# Substitutions in a nanobody against Ruegeria HisA1

The target is 1-(5-phosphoribosyl)-5-[(5-phosphoribosylamino)methylideneamino] imidazole-4-carboxamide isomerase 1 (hisA1) from Ruegeria sp.

Target sequence: MMIYPTMELLDGRCVTLDKGNLDAPMIWHVDPVETAKGFAEAGAEWMHLTDFNALQGDSSNQDLVEELIRTAGLPIQLGGGIRSREQAEFWIEKGVGRVVIGTMAAYDPAAVAELAKYYPDQVVLAVDVWQGQVMTEGWRKSGAWTPEAFVKAFGNAPFAGILVTDIDSDMSDLDAQLGLISGLAEQAHSPVIASGVVRSKDDISRLKYLPNISGALVGRALFNKTITLEEAMETAQPNPEPVAEFL

Starting nanobody, numbered sequentially: EVQLVESGGGLVQPGGSLTLSCAASGFTVSAYFLAWYRQAPGKKRELVAGITQHGSAVYRDSVRGRFTISRDNAKNSVYLQMNSLRAEDTAVYYCVTYTMEMERTFDYWGQGTLVTVSS

The two are predicted to dock like this:
């Protein structure tokens, strides 16, 4: 299972939001560029980057995101405010590894399915879930979709991944969160990436036993030092086959 | 003691230029994120420009291409070059950094410098 060290930006700073609340960010006193280089040095194969200014239609972080793409030393999957083919193509041309698309996909699934076909392995579908509904517009608006119907709407569209985020951890326990992610992974035709479910090493251990989960995002737990990135990646490695028998 | 001292504000005509300066003491500017925020009367404080520890810049959309943030590590100072000033740029401009005290983030703000863009 792949670990995606996750960085979230607000006003040029690494942050963690409590339930998406932009008015009360936890600010981490680290340099974004040096932190991303640290992910590469630890041996991460990808990082995930969310631009919270861009989610609000604010391009304040654009130059910093371009620098991260150029200098971090690992491929980046970028989310936040990508609402058109032109915006997706802008970031692809800047050298982003993947674009993460949620709101546009909820409003125009056919356009996003076509984009995934045109840019193979470069489009990630974001599925942000609150109380059984797909959320859009930076988790501010309930969509018209259940998670299952939303994923089905794309058929066999060749996404690089389907990123499933549980927005409301206070309303869900881990078993309910894993049930949702596992259920979507069973019907998906693209790899599923779990988000919002890793708080400790134990959560990584549980995720790697689920079928069809290709990866997990790890953000807050890295920045608050609950786990190191090396520990997360080591824990995510497949268990060896049992010696002596296969049943 | 952390101190941020802004200077360079004043009255300027539309289309004019100003350079704001922020002299920092009690910390090294290259070790922290520094930003210029502004607040017009009755408005929320808003980011204008920021400079990361690595030296990368962020800019509010309305000032991109007109304003340039920079730092001088030798002088322990941060600057905001403001060109093509507009009436909407009228505000008190603050130099800001973030520090950690007792496991909590603490914002340190300078006292501000007034910029007035008026004909």
């Amino acid at each position: 299972m792949m670990i995606y060290p996750t960085m979230e930006l607000l006003d040029g700073r690494c942050v963690t939001l409590d339930k998406g609340n932009l008015d009360a960010p936890m600010i981490w006193h680290v340099d974004p560029v040096e932190t991303a280089k640290g992910f590469a040095e630890a041996g991460a194969e990808w990082m995930h980057l969310t631009d919270f200014n861009a989610l609000q239609g604010d391009s304040s972080n654009q130059d910093l995101v371009e620098e991260l793409i150029r200098t971090a030393g690992l491929p980046i999957q970028l989310g936040g405010g990508i609402r058109s083919r032109e915006q997706a193509e802008f970031w692809i041309e800047k050298g982003v590894g993947r674009v993460v698309i949620g709101t546009m996909a909820a409003y125009d699934p056919a356009a996003v399915a076509e984009l995934a076909k045109y840019y193979p392995d470069q489009v990630v579908l974001a599925v942000d879930v609150w109380q059984g509904q797909v959320m859009t517009e930076g988790w501010r608006k309930s969509g018209a979709w259940t998670p299952e119907a939303f994923v089905k709407a794309f058929g066999n569209a060749p996404f690089a991944g389907i990123l499933v985020t549980d927005i409301d951890s206070d309303m869900s326990d881990l078993d309910a969160q894993l049930g949702l992610i596992s259920g979507l992974a069973e019907q998906a035709h693209s790899p599923v990436i779990a988000s919002g479910v890793v708080r400790s090493k134990d959560d990584i251990s549980r995720l790697k036993y689920l079928p069809n989960i290709s990866g997990a995002l790890v953000g807050r737990a890295l920045f608050n030092k609950t786990i190191t990135l090396e520990e997360a990646m080591e824990t995510a490695q497949p268990n060896p086959e049992p010696v002596a028998e296969f049943l | 003691e952390v101190q941020l001292v802004e200077s360079g504000g004043g009255l300027v005509q539309p289309g004019g230029s100003l350079t704001l300066s922020c002299a920092a003491s009690g910390f090294t500017v290259s070790a922290y994120f520094l930003a210029w925020y502004r607040q017009a009367p009755g408005k929320k404080r808003e980011l204008v420009a920021g400079i990361t520890q690595h030296g990368s810049a962020v800019y509010r959309d309305s000032v991109r291409g007109r304003f340039t943030i920079s730092r001088d590590n030798a002088k322990n100072s941060v600057y905001l070059q403001m060109n093509s000033l507009r009436a909407e740029d009228t505000a008190v401009y603050y130099c800001v950094t973030y520090t950690m005290e007792m496991e909590r983030t603490f914002d340190y703000w300078g006292q501000g410098t007034l910029v007035t863009v008026s004909s």

All structures and changes in binding described here are computed predictions, not measurements.

## V58Y and Y59S

The starting design is the first reference, the best variant so far. In its CDR2, V58 rests against target G12, S60 and L64, while the Y59 backbone hydrogen-bonds to S60. Combining V58Y with Y59S is computed to be unfavorable.

Y58 bonds to the target's D11 backbone but leaves S60 and L64, and binder S59 only grazes S60. Framework Y37 also loses its bond to target D11. The larger ring may fit the valine's site poorly, although either substitution could be responsible.

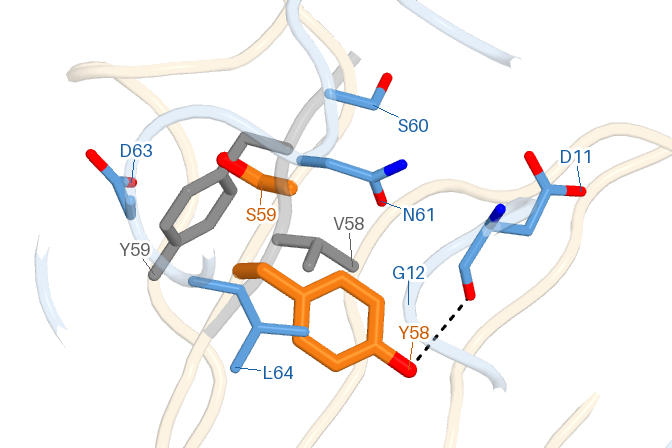
V58Y and Y59S beside target D11, G12, S60 and L64, with old side chains gray, new ones orange and target residues blue. Dashes in these pictures mark polar contacts in a single prediction; the text counts only contacts that most of the models share.

## T52N and M100S

T52 in CDR2 hydrogen-bonds to target D31 and touches L64; M100 in CDR3 lies against target H29. With T52N and M100S, predicted affinity falls sharply.

The mutant cannot be placed reliably on the target. A disturbed bond to D31 and lost methionine packing are both plausible causes.

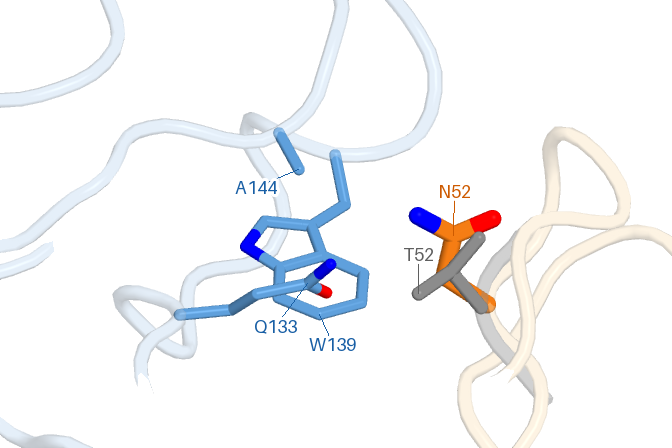
T52N, with the old binder superimposed on the new pose, near target Q133, W139 and A144.

## A31S and R104K

Neither A31 in CDR1 nor R104 in CDR3 makes a steady target contact. The pair A31S and R104K is predicted to be strongly advantageous, and this mutant becomes the reference.

The S31 backbone bonds to target H29, while K104 has no consistent partner. Elsewhere, binder Q53 gains a bond to the target's V30 backbone, and binder E103 settles against W28. The benefit may come indirectly from loop positioning, and it cannot be assigned to either substitution alone.

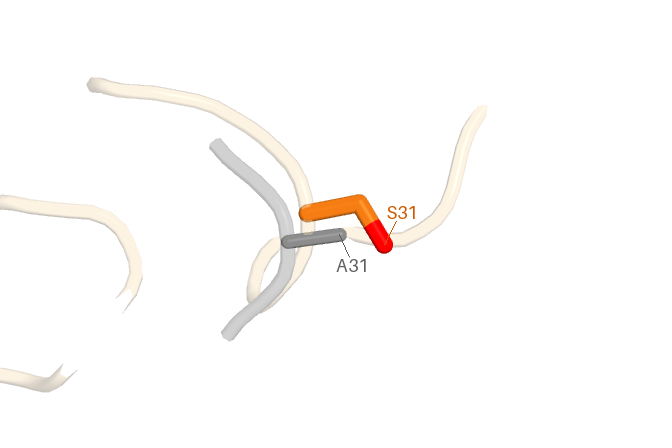
A31S, with no target residue near enough to be drawn.

## S31L

S31L replaces the serine whose backbone bonds to target H29. Predicted affinity is essentially unchanged, and the reference keeps serine.

Leucine makes the same backbone bond, which suggests that the serine hydroxyl is dispensable.

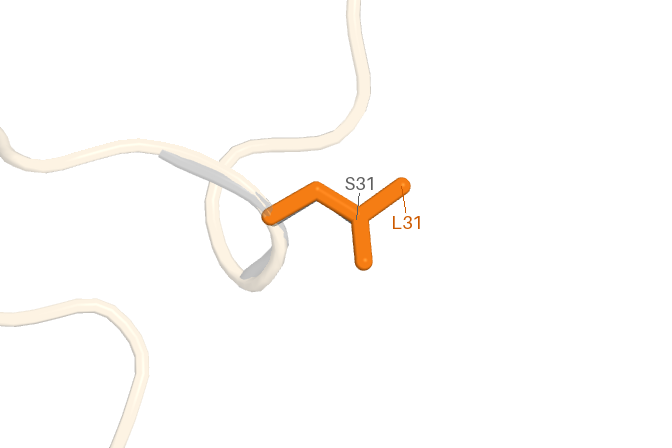
S31L, with no target residue within drawing range.

## Q53R

Q53 in CDR2 bonds to the target's V30 backbone, lies against D31 and bonds to it through its own backbone. Predicted affinity is much lower with Q53R.

The arginine keeps the D31 contacts, trades the V30 bond for one to the H29 backbone, and forms a salt bridge with target E34. Binder H54 and D61 lose packing against target D31 and S59, respectively. These contacts do not explain so large a loss, but they show that a new salt bridge need not improve a design.

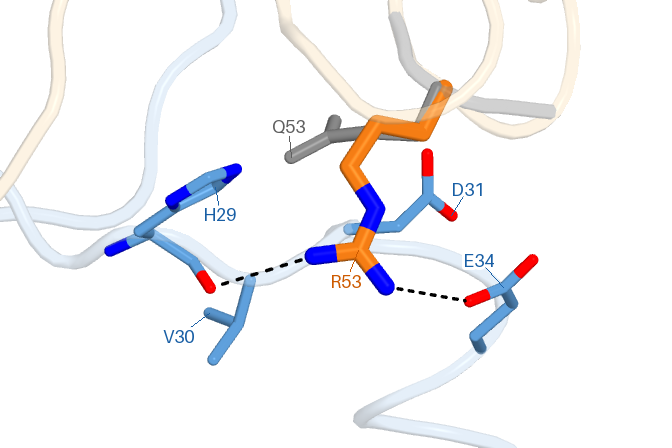
Q53R beside target H29, V30, D31 and E34.

## S56G

S56 in CDR2 hydrogen-bonds to E67 on a target helix. S56G is predicted to be severely damaging.

No dependable binding geometry emerges. Glycine removes the hydroxyl and makes the backbone more flexible, so it may both cost a polar anchor and loosen CDR2.

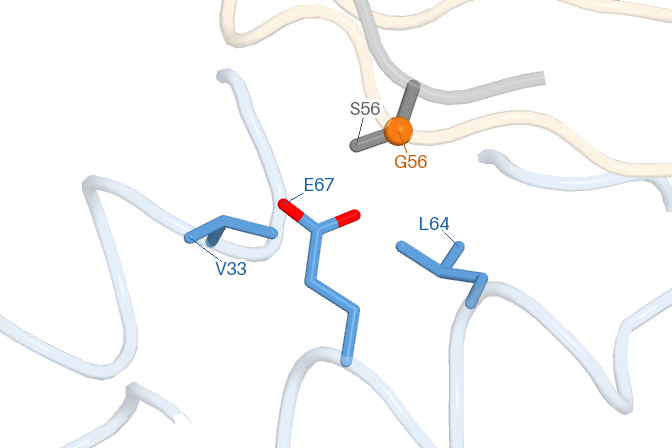
S56G beside target V33, L64 and E67.

## S31A and K104A

Binder S31 meets target H29 through its backbone, whereas K104 has no lasting contact. When S31A and K104A are made together, predicted affinity falls steeply.

The mutant's placement is uncertain, so contacts offer no explanation. The starting design has a defined interface with alanine at 31, which hints that position 104 matters, perhaps to the shape of CDR3. No mutant tests it alone.

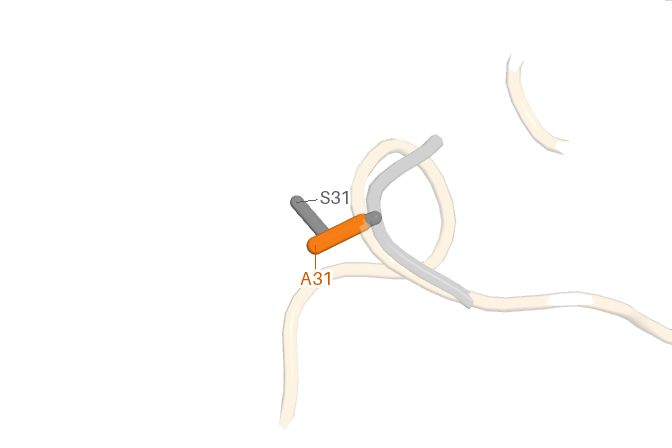
S31A, with the old binder overlaid on the new pose and no target residue close enough to draw.

## M100Q

In the current reference, M100 lies against target M26, I27 and W28. M100Q is computed to be favorable and is carried forward.

Glutamine packs against M26, W28 and H29 and adds a hydrogen bond to the H29 backbone. It probably suits this loop because it offers a reach like methionine's with an amide that can pair with exposed main chain.

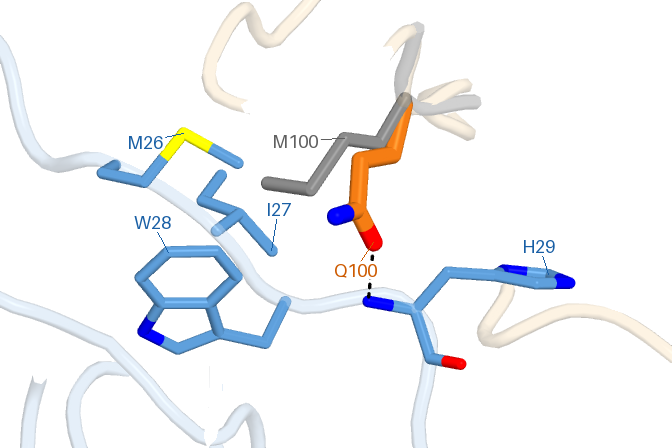
M100Q beside target M26, I27, W28 and H29.

## Q53I and M102F

Binder Q53 engages target V30 and D31, while M102 in CDR3 only brushes M26 and W28. Together, Q53I and M102F are computed to be highly unfavorable.

The complex is not modelled with confidence. Branched, nonpolar isoleucine cannot reproduce glutamine's side-chain bond, and a need for that residue would agree with Q53R. The phenylalanine may also contribute.

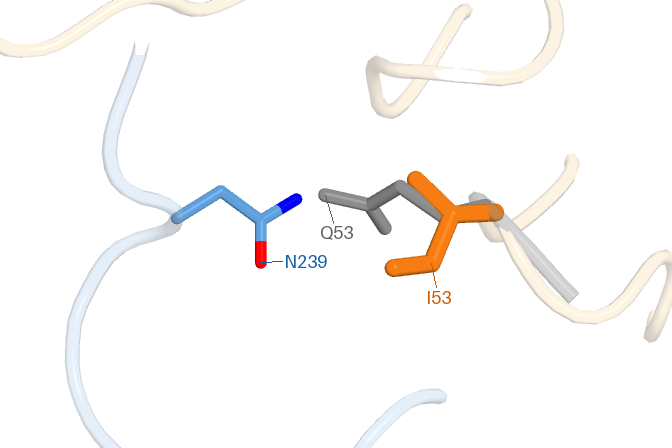
Q53I, with the old binder superimposed on the new pose, near target N239.

## F33W and E103Q

F33 in CDR1 covers target G12 and R13. E103 in CDR3 contacts target W28 and hydrogen-bonds to N224. The mutant carrying F33W and E103Q has lower predicted affinity.

W33 bonds to the target's D11 backbone but leaves G12, and Q103 makes only glancing contact with M26 and N224. Binder S31, Q53 and H54 lose bonds to target H29, V30 and D31. The bulky indole may displace the binder, or the lost charge may weaken the hold of CDR3.

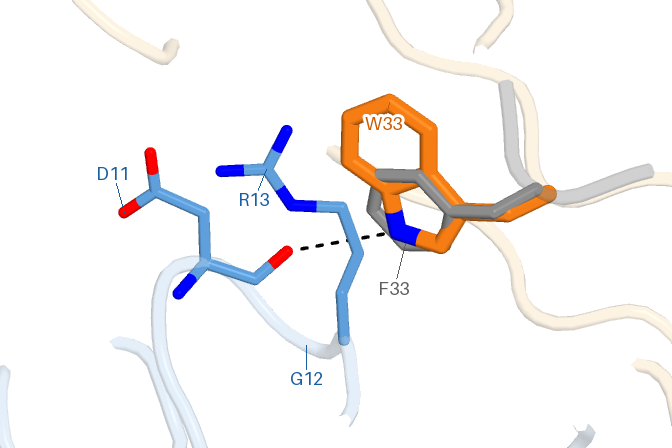
F33W beside target D11, G12 and R13.

## F33Y and A57T

F33 again starts against target G12 and R13, and A57 in CDR2 scarcely reaches target D63. With F33Y and A57T, predicted affinity rises slightly, and both enter the reference.

Y33 preserves the packing and adds a bond to the target's D11 backbone, while T57 remains peripheral. Binder H54 loses hydrogen bonds to D31 and E67, which may offset part of the gain. The tyrosine hydroxyl is a plausible source of the benefit, but its effect is not isolated.

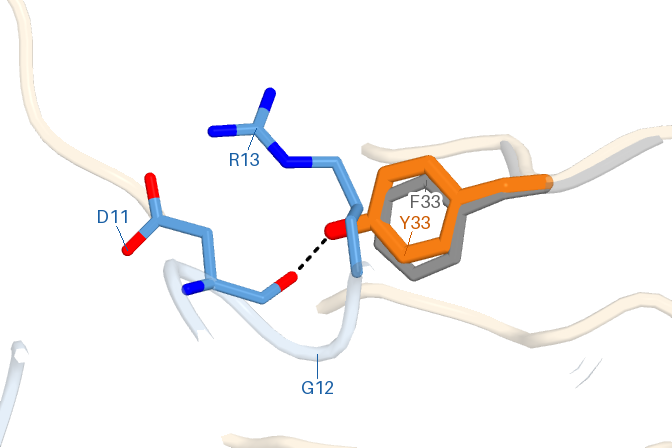
F33Y beside target D11, G12 and R13.

## Q100L

Q100 touches target M26, W28 and H29 and bonds to the H29 backbone. Q100L is predicted to be damaging.

Leucine retains only the W28 contact, and binder S31 and Q53 lose their bonds to target H29 and V30. Since methionine also ranks below glutamine, the site appears to reward a polar tip over hydrophobic packing alone.

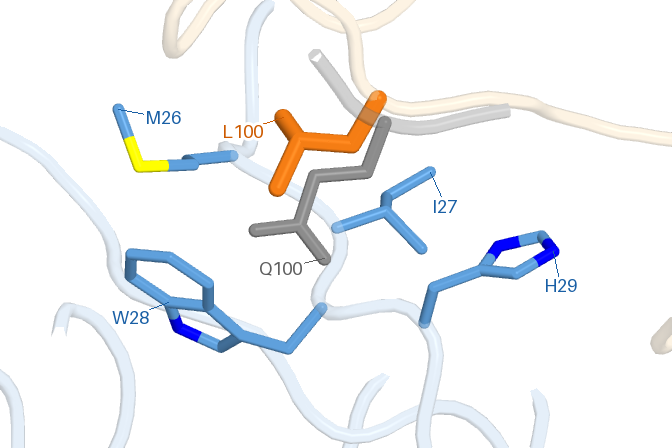
Q100L beside target M26, I27, W28 and H29.

## T105V

T105 in CDR3 sits against target I27 and bonds to its backbone. T105V is predicted to be tolerated, with no clear gain, so threonine stays.

The similarly shaped valine gives up the bond but contacts both M26 and I27, and binder Y59 regains a backbone bond to target S60. These contacts may compensate for the missing hydroxyl.

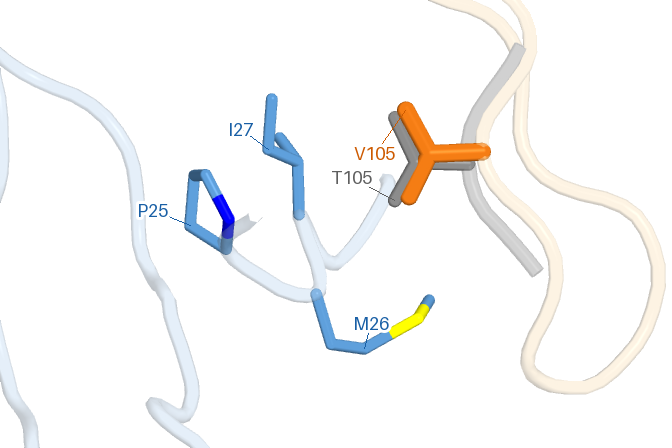
T105V beside target P25, M26 and I27.

## E103Y

In this reference, E103 packs against target W28 and N224, bonds to N224 and forms a salt bridge with R220. E103Y leaves predicted affinity about level, and the reference stands.

Tyrosine loses the salt bridge but keeps the packing and bonds to the N224 backbone. Binder H54 and Y59 gain bonds to target E34 and S60. A negative charge therefore seems unnecessary when other contacts are maintained.

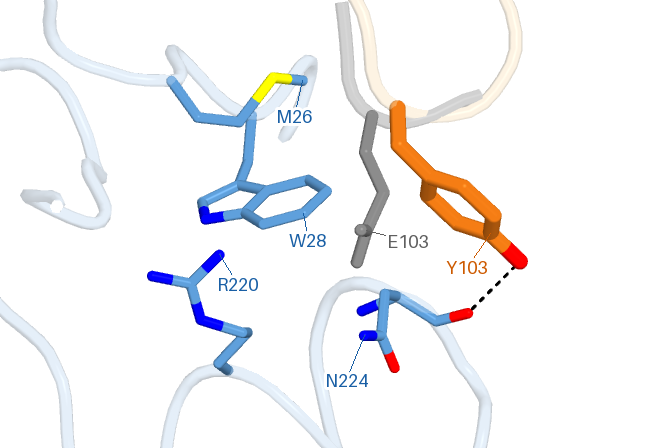
E103Y beside target M26, W28, R220 and N224.

## A31S, F33Y, A57T, M100Q and R104K combined

The best design carries these five substitutions. Its predicted affinity is much higher than that of the starting nanobody, and its interface is modelled with confidence.

Final sequence: EVQLVESGGGLVQPGGSLTLSCAASGFTVSSYYLAWYRQAPGKKRELVAGITQHGSTVYRDSVRGRFTISRDNAKNSVYLQMNSLRAEDTAVYYCVTYTQEMEKTFDYWGQGTLVTVSS

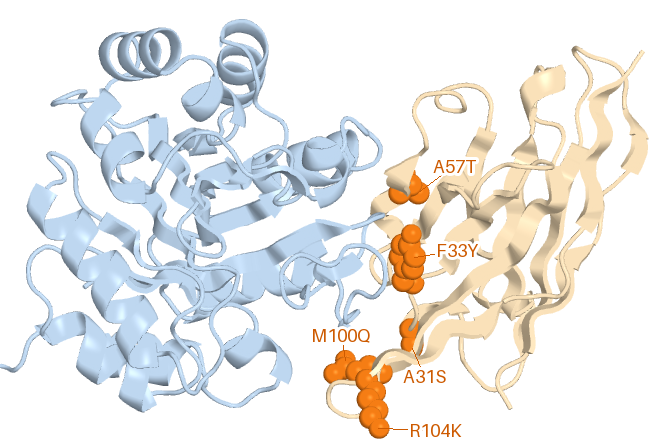
The final complex, with the target pale blue, the binder pale orange and side chains that differ from the start as orange spheres.

The predictions favor a binder that follows the target's M26 to D31 loop, combining packing with hydrogen bonds to its backbone. Glutamine is the preferred residue among those tried at binder positions 53 and 100, and T52 supplies a bond to target D31. At the target's D11 to R13 patch, the favored designs place tyrosine or phenylalanine at binder position 33, supported by Y37, L47 and Y98, which are not varied. Along the target helix bearing D63, L64 and E67, they keep the binder's R64 salt bridge, a compact V58 and the S56 hydroxyl.

There is more predicted freedom at binder position 31 (serine or leucine), 103 (glutamate or tyrosine) and 105 (threonine or valine). Lysine is worth retaining at 104 despite its lack of steady contact. The predictions disfavor arginine at 53, glycine at 56 and leucine at 100. Larger rings at 33 and 58, asparagine at 52, isoleucine at 53 and alanine at 104 also warrant caution, although each is tested only alongside another substitution.